Substitutions in an antibody Fv against C-type lectin-1

The target is C-type lectin-1 from the parasitic nematode Heligmosomoides polygyrus.

Target sequence: MMHGTLTAVVVIVSLLSDLGSGNECWYVFRGHAYKVFENKKVTFDEAEKACKEKYGHLASIHSKEENDFIYGLAKKSLPKVSHDDLCWIGLWKSSKGWTWTDGSSVNYTNWAPGEPNNVQNAEYCTQLYNVDTFKSPMNWNDYDCTRKMSGYVCKI

Starting Fv: VH: QVQLQESGPGLVKPSETLSLTCTVSGFISNYFYVSWIRQPPGKGLEWIGYINTDGDTNFHSPLKSRVTISVDTSKNQFSLKLSSVTAADTAVYYCAKVFFVPDTPERLIGVADYWGQGTLVTVSS VL: DIQMTQSPSSLSASVGDRVTITCRASENIDNALAWYQQKQGKAPKLLLYADGDRFDGVPSRFSGSGSGTDYTLTISSLQPEDFATYFCQHIGRYSLTFGQGTKLEIK

The predicted pose of the binder on its target:
Amino acid sequence: MMHGTLTAVVVIVSLLSDLGSGNECWYVFRGHAYKVFENKKVTFDEAEKACKEKYGHLASIHSKEENDFIYGLAKKSLPKVSHDDLCWIGLWKSSKGWTWTDGSSVNYTNWAPGEPNNVQNAEYCTQLYNVDTFKSPMNWNDYDCTRKMSGYVCKI
Amino acid sequence: QVQLQESGPGLVKPSETLSLTCTVSGFISNYFYVSWIRQPPGKGLEWIGYINTDGDTNFHSPLKSRVTISVDTSKNQFSLKLSSVTAADTAVYYCAKVFFVPDTPERLIGVADYWGQGTLVTVSS
Amino acid sequence: DIQMTQSPSSLSASVGDRVTITCRASENIDNALAWYQQKQGKAPKLLLYADGDRFDGVPSRFSGSGSGTDYTLTISSLQPEDFATYFCQHIGRYSLTFGQGTKLEIK
């Protein structure tokens, strides 16, 4: 584990070397780095593992400003949209209630109107409405963790 | 309430293919998992495999080479085929709904929360 | 696949007794385990899963414990309706294998 400014530089350089393949950037906001992964077909647990392999977690969100930033990164337009075309964020329902995968406090929520509704007692994971013409953009929805989601957001 | 019902021939000849259908009713969701489980008379339960409504499968390794599981989502029907049967395949066959939940952020666990009544299939010449 | 081994294979007990049934996994399963009750001629019913969570409607006399490879089902005070066969199951995402069962009979 590295200290101070050097730790921040090493993390950023490591993330940028992944960009050497010509695909994607990590973006910095208020001391954290974020990356959106698209065109996947991953369950919640697969997405969390993928973020952990990059030394992060599925994104936690602690303010309107952070939510707006993440939405801005993940936002897309699609001609035909389903809930599987959205993206995972790191909120999941544990035995103690809704919890972030990175262990941070749940001090901010942005559920869409009427959510979480836990359809058929099967919706224990959370997606961001990141398609600007679909349902409730920028808000969150509870969803079945076993669905294969198009995207996910990692945070370091 | 979710209800599951097994159907199919109760008698199959050795070396032929056992074929069963599970019909699921009373369900709101269009995405779920169904497991096939069998129980030889007087013996324990053996998991055969599962499928979800998208057709994704997993099988019990010893049976995998003989098992096909499929789904017709328009009818909520899940099919089991077991090839090259012998007397050892005589059992009560159950279908059950599997409910997966995270117990950690990196792990899903599945429980069979609703079961069909079961149907006896006898393999006899 | 992960193998589940139950003991004892059968057990005789009286109403009011406390009984314990054990289940051993072939490797660490980190509480990815469920218990089922099956009465003669009926489909199994889910009792407990994971870290001892009771399925809806299951009486509090049923409890589960254990860690790693070794797990137990305890019935704290047997009732007449508890005489049945009990199965443990590994409830992993890719493997859902059962133990061979424990038959609980009236003494």

The site on the target includes a charged helix carrying D45, E46, E48 and K52, the aromatic strand residues W92 and Y124, and loops around Q120 and T146. Binder residues are labelled heavy or light and numbered sequentially along each chain, without an antibody numbering scheme. All structures and binding effects here are computed, and none is measured. Each variant is built on and compared with the baseline, the best design so far.

1. Heavy Y33H+P105A. Heavy Y33, in CDR-H1, rests against target T146, while heavy P105, in CDR-H3, sits among target E48, W92 and T101. The result is a large predicted loss. The variant cannot be placed reliably on the target, so its contacts are unknown. Alanine lacks the ring that gives proline its packing surface and backbone restraint, which may matter here, but the smaller, more polar histidine could also contribute.

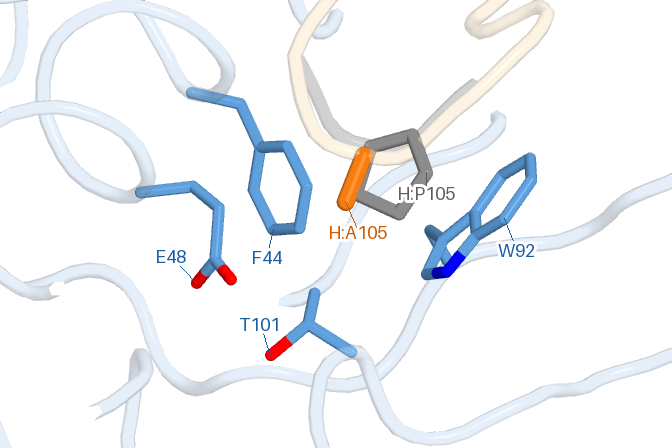
Heavy P105A near target E48, W92 and T101, with the old side chain in gray, the new one in orange and target residues in blue. Dashes in these pictures mark polar contacts in a single prediction; a bond that most other predictions lack is treated as absent in the text.

2. Heavy E106Y+L108N. In CDR-H3, heavy E106 forms a salt bridge with target K52, and heavy L108 lies against target D45 and T146. This variant is a far poorer predicted binder, with no dependable bound structure. Tyrosine removes the charge that pairs with the lysine, and asparagine puts a polar amide in place of a hydrophobic contact. Either change could be responsible.

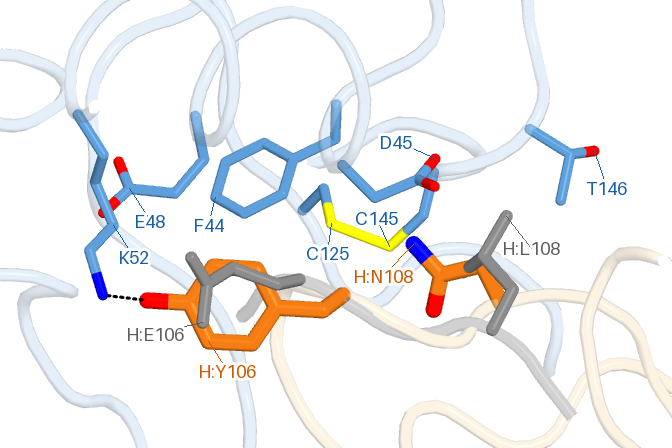
Heavy E106Y+L108N with target D45, E48, K52 and T146.

3. Heavy I28L+P105R. Heavy I28, in CDR-H1, touches target Q120, and heavy P105 meets target E48, W92 and T101. The pair is expected to hurt badly, and the binding geometry becomes uncertain. Isoleucine to leucine is chemically mild, so suspicion falls more on the proline substitution. Arginine could in principle pair with target E48, but a long, flexible side chain is probably a poor replacement for a compact ring.

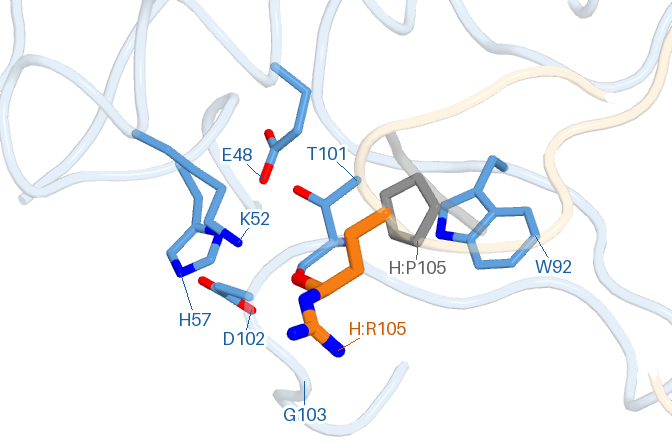
Heavy P105R with target E48, K52, W92 and T101.

4. Heavy T104L+P105A. Heavy T104 only grazes target W92, whereas its CDR-H3 neighbour P105 packs against that tryptophan and target E48 and T101. A large predicted loss follows, without a trustworthy model of the complex. Any hydrophobic contact that leucine might add seems insufficient to offset the change, perhaps because replacing a beta-branched residue and a proline together loosens the loop.

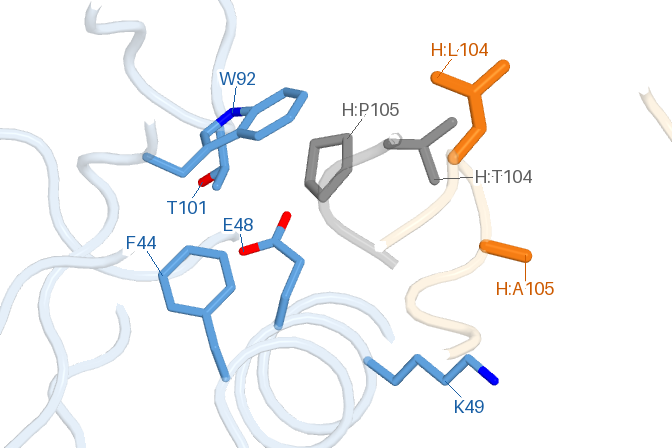
Heavy T104L+P105A laid onto the earlier design's pose, near target E48, W92 and T101.

5. Heavy T104S + light R93I. Heavy T104 is at the fringe of target W92. Light R93, in CDR-L3, packs against and hydrogen-bonds to target T43, and forms salt bridges with target D45 and E46. Predicted binding falls sharply, and no convincing bound arrangement emerges. Isoleucine cannot make the arginine's polar contacts and may have the wrong shape to offer useful packing instead. The effect of the serine cannot be separated out.

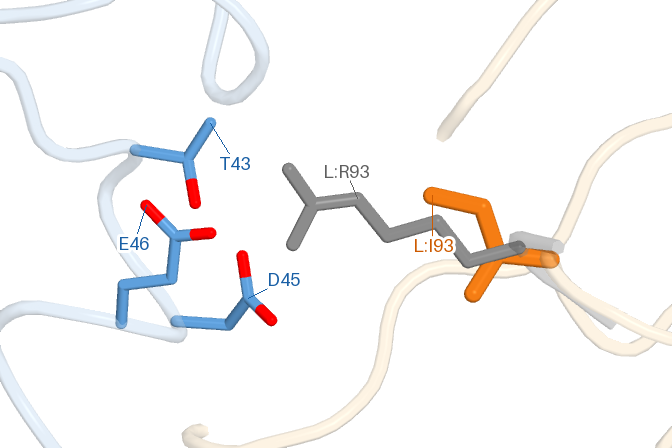
Light R93I with target T43, D45 and E46.

6. Heavy Y33A+P105S. Heavy Y33 covers target T146, and heavy P105 occupies the patch formed by target E48, W92 and T101. The combination is expected to hurt greatly. Its contacts cannot be read with confidence, but both substitutions trade a ring for a small side chain and plausibly leave gaps. Every variant so far that removes heavy P105 has a large predicted loss, which implicates the proline without isolating it.

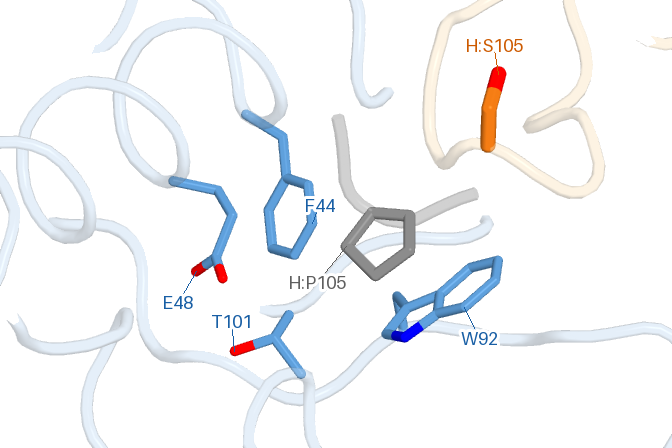
Heavy P105S laid onto the earlier design's pose, beside target F44, E48, W92 and T101.

7. Heavy P102F + light R93N. Heavy P102, in CDR-H3, nestles among target W92, Y124 and C145, while light R93 engages target T43, D45 and E46. This is a much poorer predicted binder, and the starting design remains the baseline. With the placement unresolved, the reasons are tentative. Phenylalanine may be too bulky for the proline's niche, and the short, neutral asparagine cannot reproduce the salt bridges.

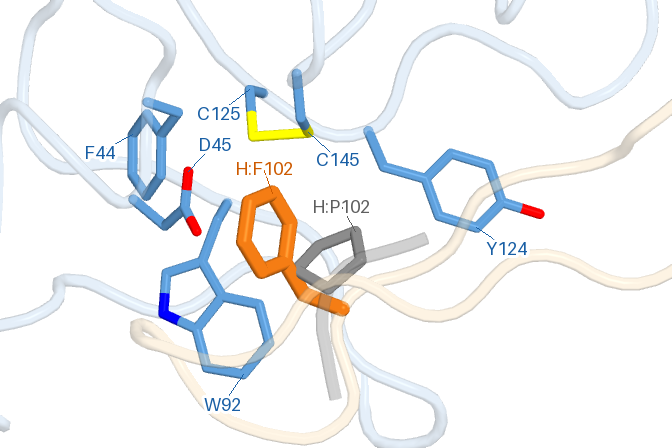
Heavy P102F with target W92, Y124 and C145.

8. Heavy Y33F+V101L. Heavy Y33 contacts target T146, and heavy V101, in CDR-H3, contacts target Y124. The outcome is a predicted gain, and both substitutions enter the baseline. Heavy F33 still packs against target T146, so that contact does not need the tyrosine hydroxyl. Heavy L101 has no persistent partner on the target. Shedding a hydroxyl may lower the cost of burying the ring, but the contacts do not explain the gain or show which substitution provides it.

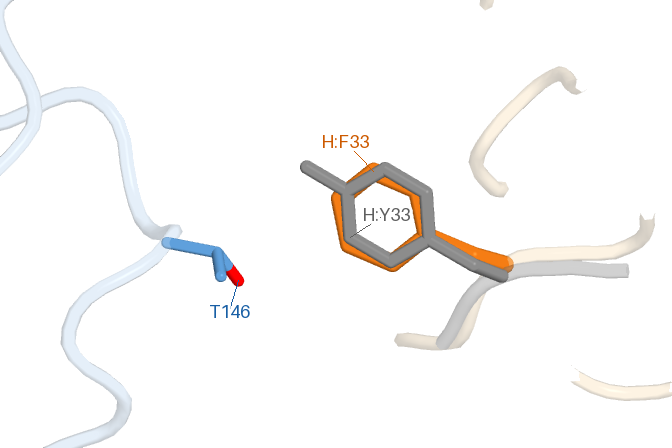
Heavy Y33F beside target T146.

9. Heavy D54G+R107L. Heavy D54, in CDR-H2, makes only marginal contact with target R147, as does heavy R107, in CDR-H3, with target D45. The predicted loss is large, and the Fv has no well-defined position on the target. Each old residue lies near an opposite charge, so electrostatic attraction may count for more than the faint contacts suggest. A change in the shape of either loop is also possible.

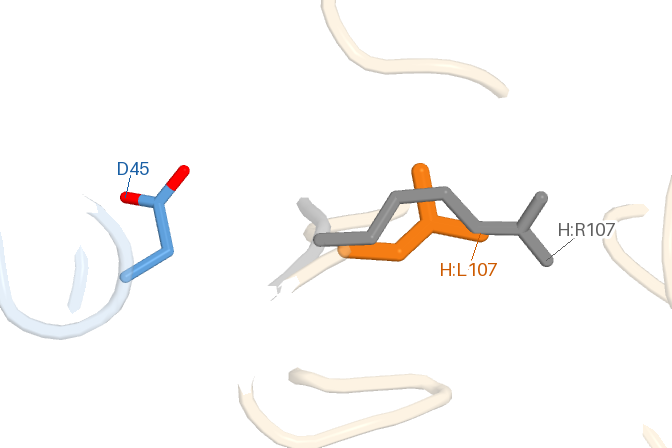
Heavy R107L beside target D45.

10. Heavy F99H+D103K. Both positions lie in CDR-H3. In the current baseline, heavy F99 leans on target A122 and Y124, and heavy D103 brushes target W92. The variant is a better predicted binder and becomes the baseline. Heavy H99 keeps the contact with target A122, gives up Y124 and hydrogen-bonds to the backbone of target N121. Heavy K103 stays at the margin of the tryptophan. Elsewhere, heavy L101 now reaches target Y124 and heavy E106 reaches target E48, while heavy L108 leaves target T146. Histidine plausibly suits this spot by offering both a flat ring and a polar partner for the backbone, though the charge reversal at heavy 103 may also contribute.

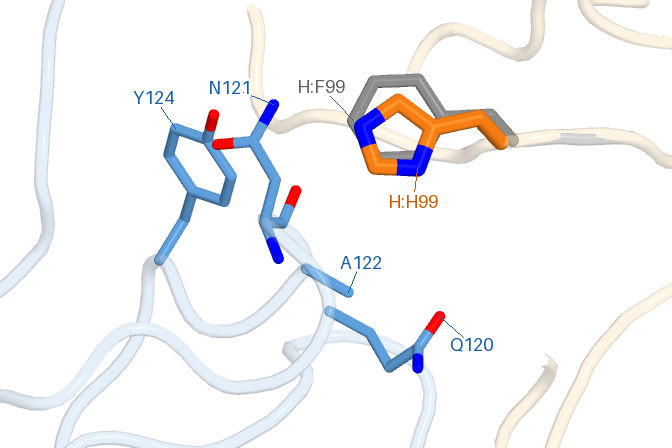
Heavy F99H with target Q120, N121, A122 and Y124.

11. Heavy F33A + light R93Y. Heavy F33 sits on target T146, and light R93 has its hydrogen bond to target T43 and salt bridges to target D45 and E46. Together the substitutions bring a large predicted loss, leaving the bound structure in doubt. Cutting the phenylalanine back to a methyl group probably removes packing over the threonine, consistent with variant 6. Tyrosine drops the arginine's charge, but this pairing cannot show how it would fare alone.

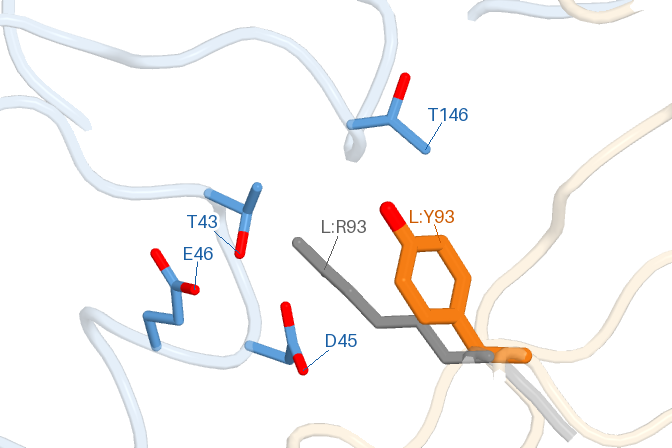
Light R93Y with target T43, D45, E46 and T146.

12. Heavy E106D + light Y94F. Heavy E106 lies along target E48, K49 and K52, with a salt bridge to K52. Light Y94, in CDR-L3, just skims target E46. The variant is a poorer predicted binder, so the baseline stands. Heavy D106 retains the salt bridge but packs only against target E48, and light F94 has no lasting target contact. Glutamate's extra length may therefore be useful beyond its charge, although losing a potential hydrogen-bond donor beside the acidic helix could equally be the cost.

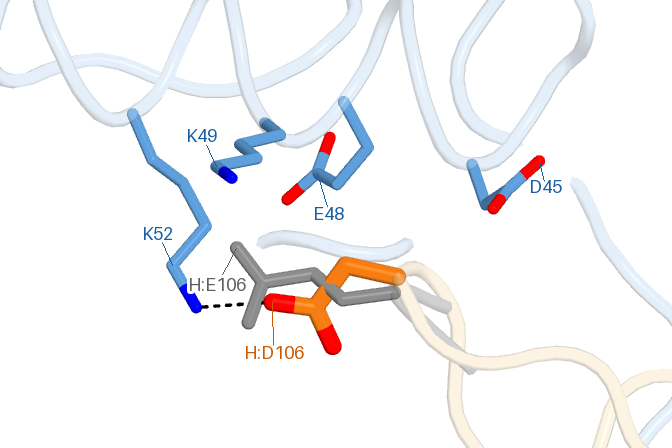
Heavy E106D with target D45, E48, K49 and K52.

13. Light R93F+L96R. In CDR-L3, light R93 contacts target T43, D45 and E46, whereas light L96 has no regular contact with the target. The pair is expected to help and is carried into the baseline. Light F93 gives up the hydrogen bond and salt bridges and packs against target T43 and T146. Light R96 has no steady partner on the target. Heavy L101 adds target A122 and heavy L108 regains target T146, while heavy E106 loses target E48, and heavy D56 trades its salt bridge with target K148 for packing.

The salt bridges from light 93 thus appear dispensable in this setting, perhaps because a nonpolar ring fits well against the threonines. Light R96 might also help indirectly by preserving the loop's positive charge. Tyrosine in variant 11 offers a similar ring, but it comes with heavy F33A and without light R96, so the comparison settles little.

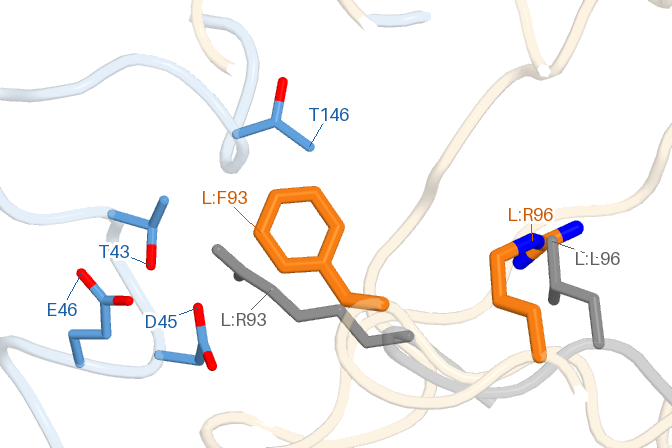
Light R93F+L96R with target T43, D45, E46 and T146.

14. Heavy T104Y+E106W. Heavy T104 makes glancing contact with target W92, and heavy E106 packs and pairs with target K52. A large predicted loss results. Both new rings reach target W92, and heavy W106 also meets target E48, but the salt bridge disappears. Heavy P105 loses target W92 and T101, and heavy L101 loses target A122. The bulky aromatics seem to displace the loop's existing packing while also sacrificing a charge pair.

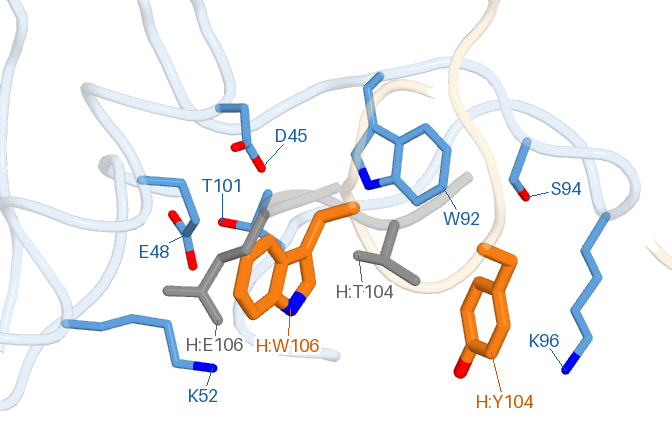
Heavy T104Y+E106W, with the old binder laid onto the new pose, near target E48, K52, W92 and T101.

15. Heavy S29T+F33P. In CDR-H1, heavy S29 touches and hydrogen-bonds to target Q120, and heavy F33 rests on target T146. This change is expected to hurt and is not kept. Neither new residue holds a consistent target contact. Heavy I28 takes over at target Q120, with packing and a backbone hydrogen bond. Heavy Y31 moves onto target V119, losing its packing with target D144 and R147 and its hydrogen bond to target T146. The pattern suggests a shifted CDR-H1, possibly forced by proline's restricted backbone, though threonine's added methyl group may play a part.

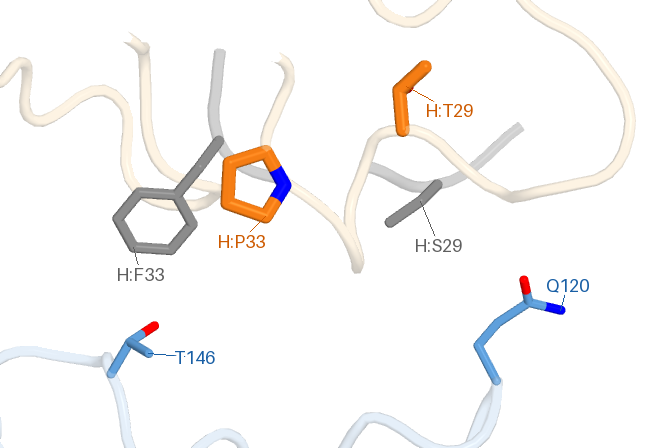
Heavy S29T+F33P with target Q120 and T146.

The best design overall is variant 13, which carries heavy Y33F+F99H+V101L+D103K and light R93F+L96R. It is a far better predicted binder than the starting Fv, and its interface is modelled with confidence.

Final Fv: VH: QVQLQESGPGLVKPSETLSLTCTVSGFISNYFFVSWIRQPPGKGLEWIGYINTDGDTNFHSPLKSRVTISVDTSKNQFSLKLSSVTAADTAVYYCAKVHFLPKTPERLIGVADYWGQGTLVTVSS VL: DIQMTQSPSSLSASVGDRVTITCRASENIDNALAWYQQKQGKAPKLLLYADGDRFDGVPSRFSGSGSGTDYTLTISSLQPEDFATYFCQHIGFYSRTFGQGTKLEIK

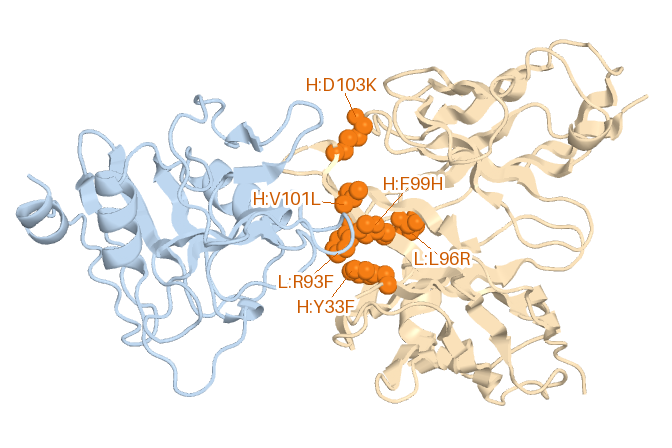
The whole final complex, with the target in pale blue, the binder in pale orange and the side chains that differ from the start as orange spheres.

Against this target, the predictions favor an interface built around CDR-H3. Compact prolines suit heavy 102, against target W92, Y124 and C145, and heavy 105, against target E48, W92 and T101. Glutamate at heavy 106 pairs with target K52. A polar ring at heavy 99 and an aliphatic side chain at heavy 101 fit the patch around target A122 and Y124.

They also favor nonpolar cover for target T146, supplied by heavy F33, F100 and L108 and light F93. Polar contacts complete the final model. Heavy S29 and Y31 hydrogen-bond to target Q120 and T146, respectively, and light Y94 to target D45 and E46. Heavy D56 pairs with target K41, and heavy D54 with target R147, despite lying near the like charge of target D84. Heavy K103 and light R96 accompany predicted gains without a clear contact role.

The changes to avoid, on these predictions, are replacing the CDR-H3 prolines, crowding target W92 with large rings, putting alanine or proline at heavy 33, shortening or neutralizing heavy E106, and removing the charges of heavy D54 and R107 together. Because every variant pairs two substitutions, each preference at a single position remains an inference.